# A helical minibinder against a DeoR family regulator

The starting design is a 64-residue minibinder that lays two helices against a DeoR family transcriptional regulator from a Candidatus Parcubacteria bacterium. All structures and binding changes described here come from prediction, not from laboratory measurement.

Target: MEKERLLYLTNEIYRLTLFFPKKEPLKYKLREIADEILAFFLTFQNPSFEKKELLQTLSKFDVLDGFLEIARAQNWVKGEEILKLQKEYLSLKENLKNYLTQPLFQNQSQNQKENSSLVKIPGATAQFRQEKIIQFLKEKGKAQVWEIKQQLFPQISKRTLRRDFESLVEQGLVERVGESNNTFYRLKSNG

Starting binder: MKDLEKMSTDELEDYLEYLLDQADYYYDLYEANRGTALGERYFEKHWAYFDEGMEAYDILMERQ

The binder's first helix sets Leu20 against target Leu18 and Phe19, Glu17 and Asp21 against Lys22, and Tyr27 against Gln74 and Trp76. Its second helix covers the target's Asn75–Lys78 loop with Phe43, His46, Trp47 and Phe50, then reaches the Arg15–Phe19 stretch with Phe50, Met54 and Tyr57. Binder Asp51 and Asp58 form salt bridges with target Lys78 and Arg15, respectively.

## The loop around target Pro21

Round 1 tests Asp24Trp, at a binder position that only grazes target Pro21 and Lys22. If it is introduced, binding is predicted to improve greatly, and the mutation is carried forward. The tryptophan lies against target Phe20, Pro21 and Lys22 and hydrogen-bonds to the backbone of Phe19 and Phe20. This broad contact apparently outweighs the loss of the salt bridges from binder Glu17 and Asp21.

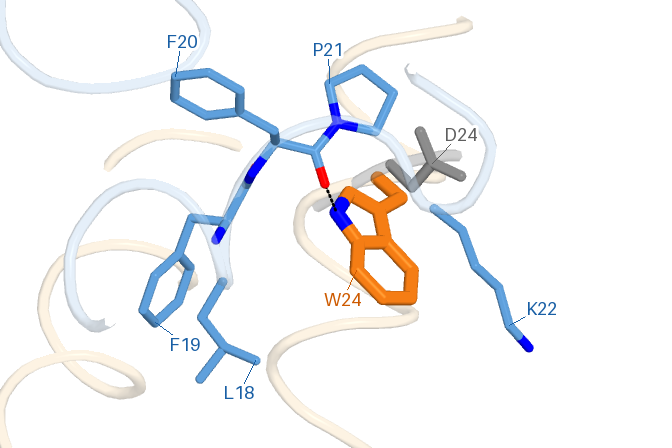
Asp24Trp beside target Phe19 to Lys22, with the old side chain gray, the new one orange and target residues blue. The close-ups each come from a single predicted structure, whose polar contacts are dashed; the text follows the consensus of the predictions, so the two can differ.

## The nonpolar center and its charged rim

Round 2 combines Leu16Ile/Phe50Tyr/Tyr57Arg. Binder Leu16 brushes target Leu18 and Phe19, Phe50 rests on Phe19, Val77 and Lys78, and Tyr57 on Arg15 and Leu18. Were the binder to take on all three, the predicted result would be a large loss of binding. No reliable pose emerges. An arginine facing target Arg15 could be repelled, but the mutations cannot be judged separately.

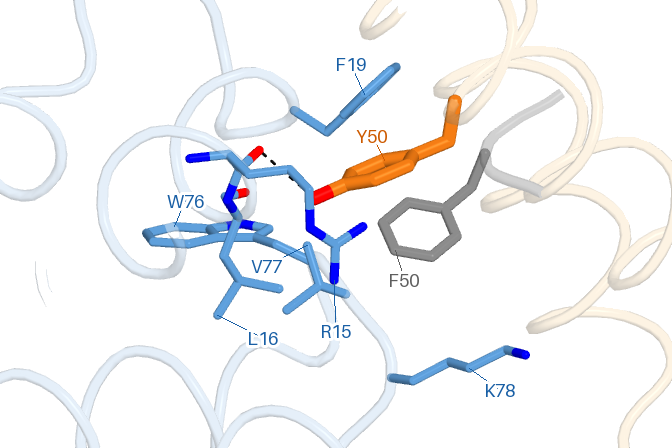
Phe50Tyr with target Phe19, Val77 and Lys78.

Round 3 brings Tyr27Val/Asp51Met/Met54Asn. Binder Tyr27 hydrogen-bonds to target Trp76 and the Gln74 backbone, Asp51 pairs with Lys78, and Met54 covers Arg15 and Phe19. Of the two, the best design so far and this variant, the former is predicted to bind far better. The pose shifts: Val27 meets target Pro21, Met51 finds no lasting partner, and Asn54 hydrogen-bonds to Arg15 but leaves Phe19. Binder Trp24 also loses its packing on the loop, so the damage seems widely spread.

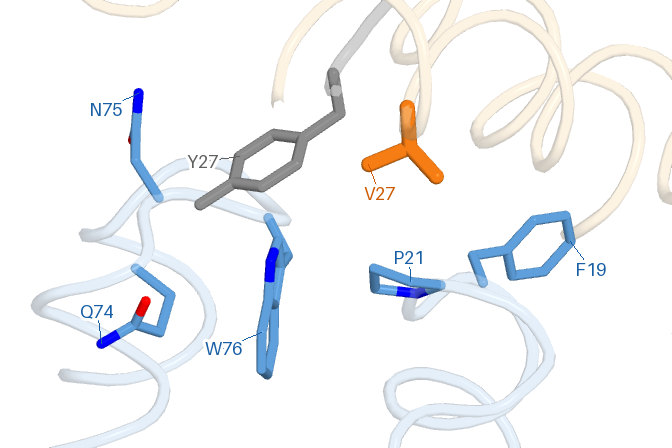
Tyr27Val with target Pro21, Gln74 and Trp76.

In round 4, Asp51Glu/Asp58Glu lengthens the binder acids paired with target Lys78 and Arg15. What this does in the prediction is sharply reduce binding. No dependable complex forms although both charges remain, suggesting that reach matters at one or both positions.

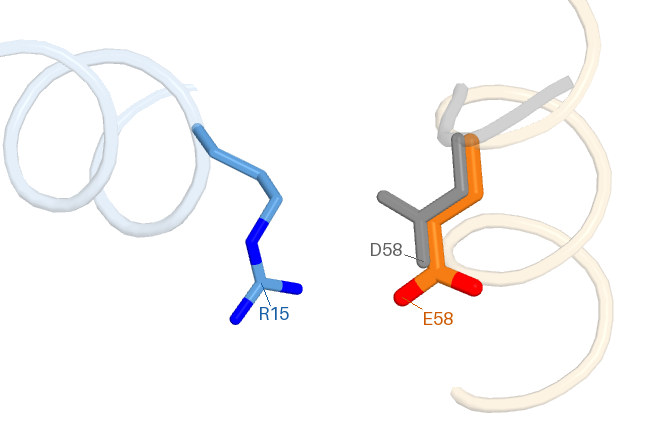
Asp58Glu opposite target Arg15.

Round 5 makes Leu20Met, where the binder's leucine sits on target Leu18 and Phe19. The predicted outcome for engagement of the target is a loss. Methionine keeps both partners, and binder Leu16 now packs against Phe19, so the contacts do not explain the decline. A more flexible chain may cost more to hold in place.

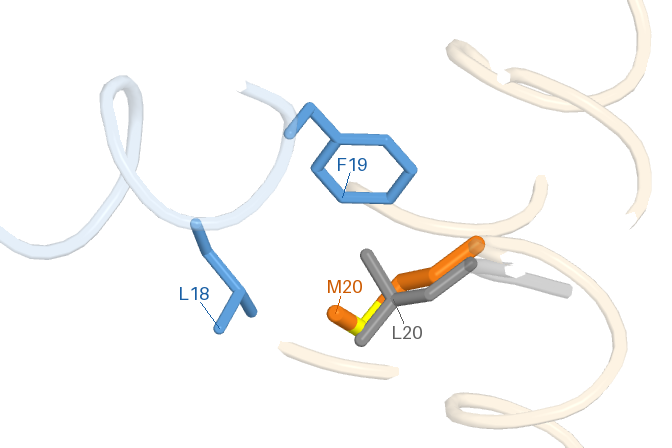
Leu20Met beside target Leu18 and Phe19.

Round 6 applies Met54Val to the binder residue covering target Arg15 and Phe19. If it is introduced, binding is expected to weaken greatly. The variant has no convincing placement, perhaps because valine is too short to fill the space.

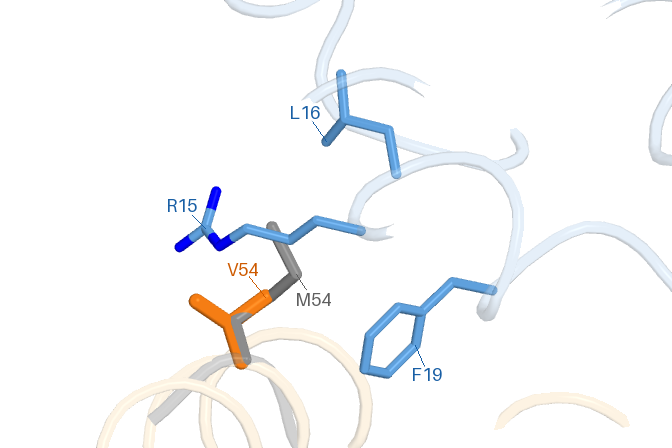
Met54Val laid onto the earlier pose, near target Arg15, Leu16 and Phe19.

## The loop from target Gln74 to Lys78

Round 7, Tyr27Gly, removes the binder ring that packs on target Trp76 and hydrogen-bonds to it and to the Gln74 backbone. Were the binder to adopt it, predicted binding would fall steeply. No trustworthy pose remains. Glycine offers none of those side-chain interactions and may also loosen the helix.

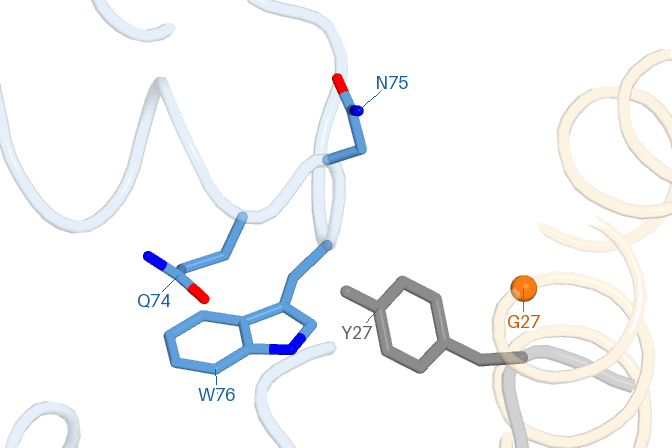
Tyr27Gly with target Gln74, Asn75 and Trp76.

Round 8, Asp51Arg, reverses the binder charge facing target Lys78. Between this variant and the best design so far, the latter is by far the better predicted binder. The variant does not dock reliably, plausibly because repulsion replaces a salt bridge.

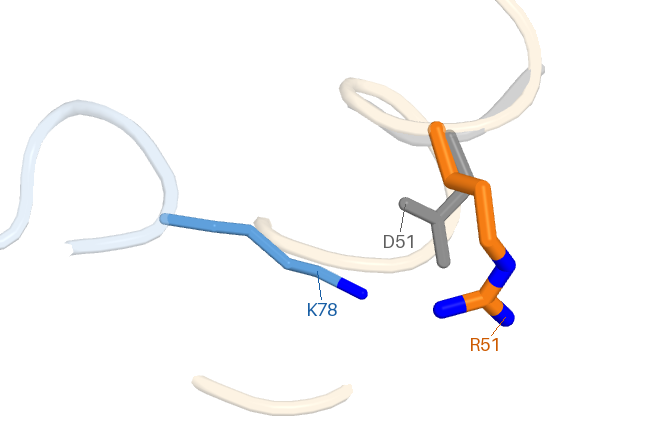
Asp51Arg laid onto the earlier pose, opposite target Lys78.

## The edge at target Arg15 and Leu18

Round 9 tries Tyr57Leu, replacing the binder ring that lies on target Arg15 and Leu18. What it does, basically, is leave predicted binding about as it was, and the tyrosine stays. Leucine touches the same residues, while binder Met61 gains contact with Arg15. Nonpolar cover seems to suffice here, without a ring or hydroxyl.

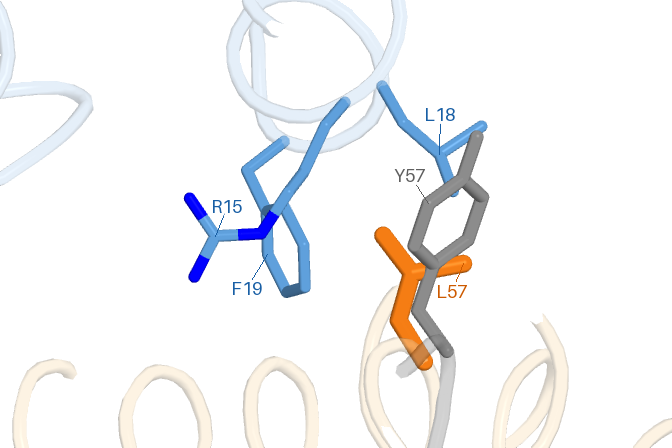
Tyr57Leu against target Arg15 and Leu18.

## The aromatic face of the two helices

Round 10 joins Leu20Gln/Tyr27His/Trp47Tyr. Binder Leu20 contacts target Leu18 and Phe19, Tyr27 holds Gln74 and Trp76, and Trp47 lies over Val77 and Lys78. The computed outcome for target engagement is a large loss, with no settled pose. Each replacement is smaller or more polar, so reduced nonpolar packing is a plausible shared cause.

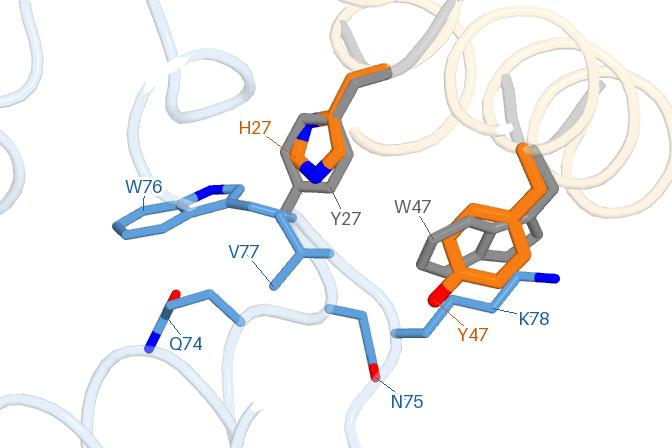
Trp47Tyr and Tyr27His laid onto the earlier pose, along target Gln74 to Lys78.

Round 11, Tyr27Ser/Trp47Asp/Met54Trp, changes those two binder rings on the target's Gln74–Lys78 loop and the methionine on Arg15 and Phe19. If these are introduced, binding is predicted to weaken severely. No credible complex results. The loop may lose its cover while position 54 becomes crowded, though neither effect is isolated.

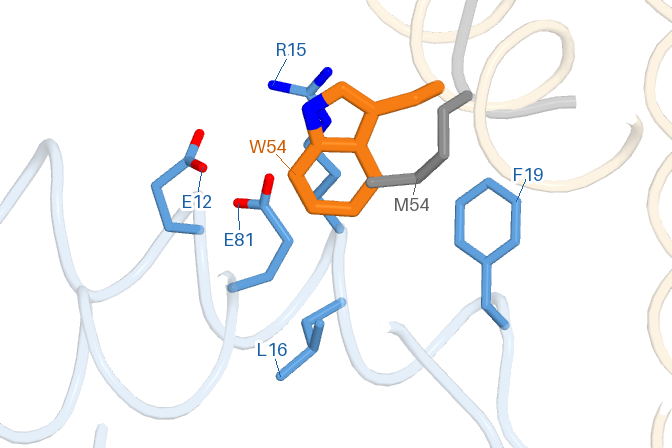
Met54Trp near target Arg15, Leu16 and Phe19.

Round 12 pairs Phe50Tyr/Asp51Met, altering the binder ring on target Phe19, Val77 and Lys78 and the acid bridging to Lys78. Were the binder to carry both, the result would be much weaker predicted binding. The pose is again uncertain. Every variant lacking Asp51 has fared poorly, which casts suspicion on the lost salt bridge without clearing the tyrosine.

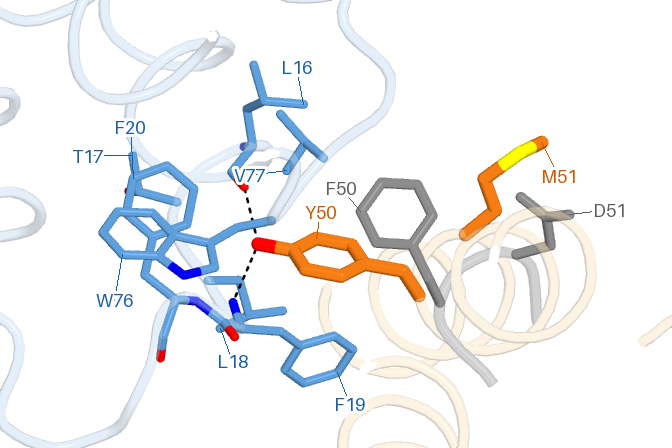
Phe50Tyr/Asp51Met with target Phe19, Trp76 and Val77.

## The target stretch from Arg15 to Lys22

Round 13 tests Trp24Leu/Tyr57Glu. Binder Trp24 grips target Phe19 to Lys22, and Tyr57 covers Arg15 and Leu18. Of the two designs, the best so far is predicted to bind much better than the variant, which finds no reliable orientation. Leucine cannot hydrogen-bond through its side chain, and glutamate puts charge beside target Leu18; either could be responsible.

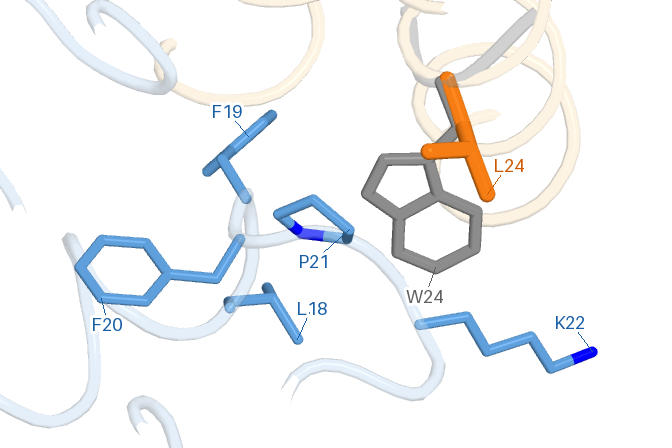
Trp24Leu laid onto the earlier pose, beside target Phe19 to Lys22.

Round 14, Trp24Glu/Met54Ile, replaces the same binder tryptophan along with the methionine on target Arg15 and Phe19. What the pair does is boost predicted binding, and both are kept. Glu24 rests on target Pro21 and hydrogen-bonds to the Lys22 backbone, while binder Asp21 regains its salt bridge to Lys22. Ile54 retains methionine's partners, perhaps supplying bulk that valine lacks with less flexibility than methionine. Neither mutation can be credited alone.

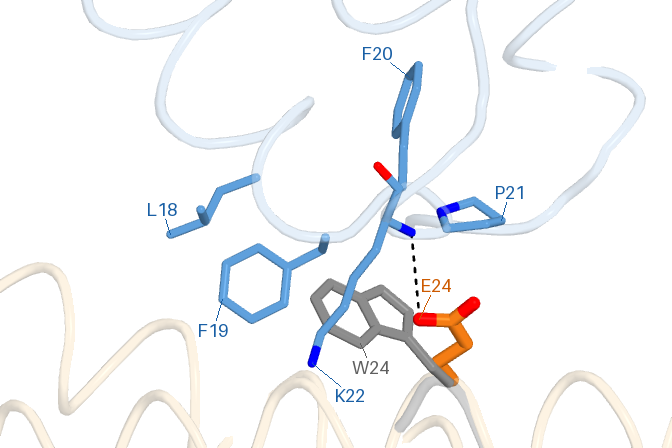
Trp24Glu beside target Pro21 and Lys22.

## Around target Phe19

Round 15 combines Ala23Val/Glu24Trp/Phe50Tyr. Binder Ala23 has no persistent target contact, Glu24 meets Pro21 and Lys22, and Phe50 lies on Phe19, Val77 and Lys78. The predicted outcome for engagement is an improvement, and all three carry forward.

Val23 just reaches target Phe19, Trp24 packs on Pro21 and Lys22 and hydrogen-bonds to the Phe20 backbone, and Tyr50 keeps phenylalanine's partners. Added packing may offset the loss of the binder's Asp21 salt bridge and its His46 and Trp47 contacts with target Trp76. Tyr50 is evidently tolerated here, so its companions may explain rounds 2 and 12.

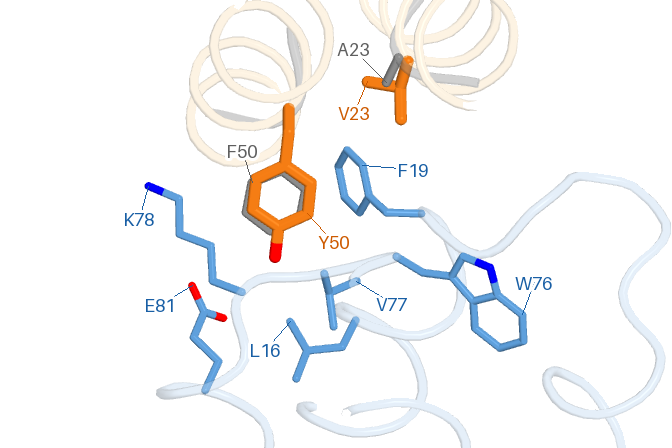
Phe50Tyr and Ala23Val with target Phe19, Val77 and Lys78.

Round 16 makes Ile54Leu/Tyr57Trp, at binder residues that both touch target Arg15 and that cover Phe19 and Leu18, respectively. If these are introduced, modelled binding weakens. Those contacts persist, and binder Tyr50 even gains a hydrogen bond to target Glu81, leaving the decline without a clear explanation.

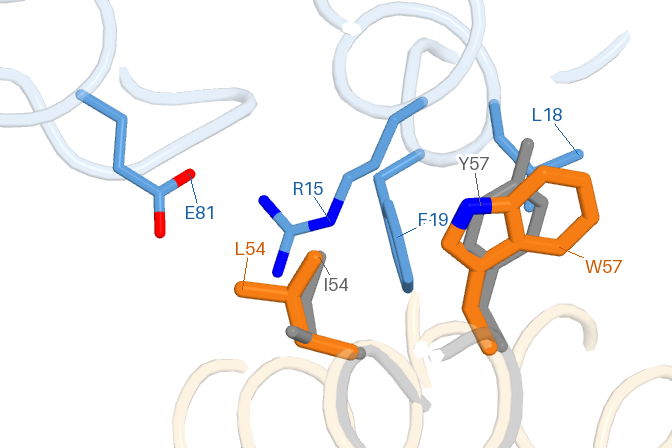
Ile54Leu/Tyr57Trp with target Arg15, Leu18, Phe19 and Glu81.

Round 17, Leu20Phe/Tyr27Lys, alters the binder's contacts with target Leu18 and Phe19 and with Gln74 and Trp76. Were the binder to take on both, a large loss of binding would be expected. Phe20 of the binder leaves target Leu18 and spreads along Phe19 to Lys22, while Trp24 shifts toward Trp76. Lys27 hydrogen-bonds only to the target's Asn75 backbone. The new contacts apparently cannot replace the original fit.

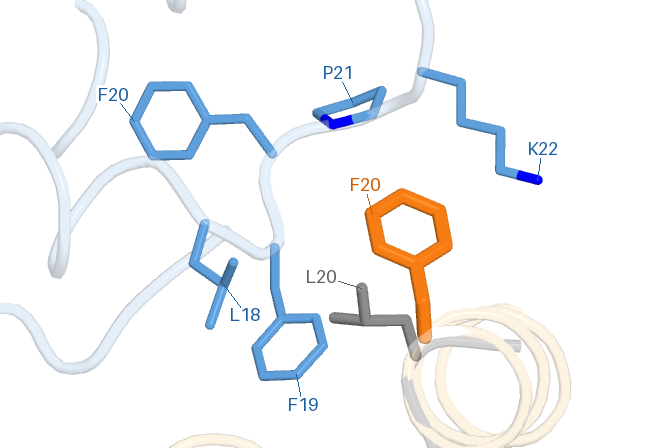
Leu20Phe beside target Leu18 to Lys22, with the old binder laid onto the new pose.

Round 18 places Leu20Tyr on the binder's contact with target Leu18 and Phe19. Of the two, the best design so far is the much stronger predicted binder. The variant lacks a dependable pose. Together with the methionine, glutamine and phenylalanine variants, this suggests a site suited to leucine's compact, nonpolar shape.

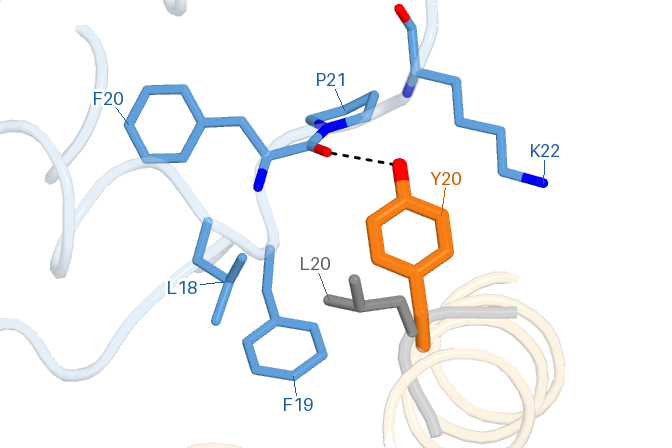
Leu20Tyr beside target Leu18 to Lys22.

## What the target wants

The best design overall comes from round 15 and differs from the start by Ala23Val/Asp24Trp/Phe50Tyr/Met54Ile. Its interface is confidently modelled, and its predicted binding is far better than the starting design's.

Final binder: MKDLEKMSTDELEDYLEYLLDQVWYYYDLYEANRGTALGERYFEKHWAYYDEGIEAYDILMERQ

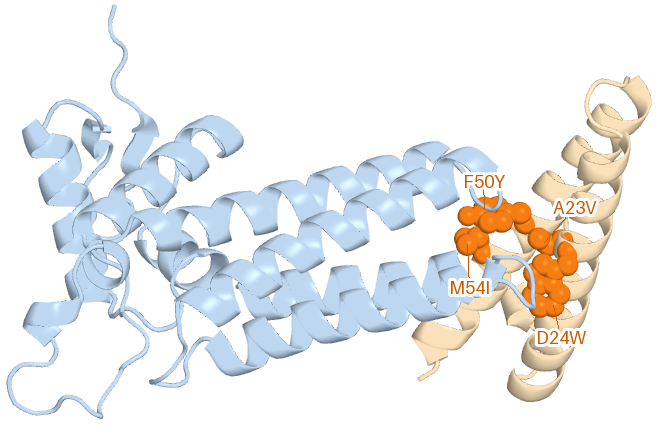
The final complex, with the target pale blue, the binder pale orange and side chains that differ from the start as orange spheres.

The predictions favor a nonpolar core around target Phe19, built from binder Leu20, phenylalanine or tyrosine at 50, and isoleucine or methionine at 54. Binder position 24 suits a side chain that both packs on the Pro21 loop and hydrogen-bonds to its backbone, as tryptophan and glutamate do. Binder Tyr27 anchors the target's Gln74–Lys78 loop, supported by Phe43 and Trp47, although these two are never changed alone. Position 57 accepts tyrosine or leucine, and aspartates at 51 and 58 meet target Lys78 and Arg15.

The predictions disfavor replacing binder Leu20 or Tyr27, shrinking position 54 to valine, removing or reversing the charge at 51, and lengthening both aspartates together. Charge at 57 is also suspect, though tested only in combination. Extra contacts alone do not ensure better predicted binding: the size and shape of each side chain appear to matter as well.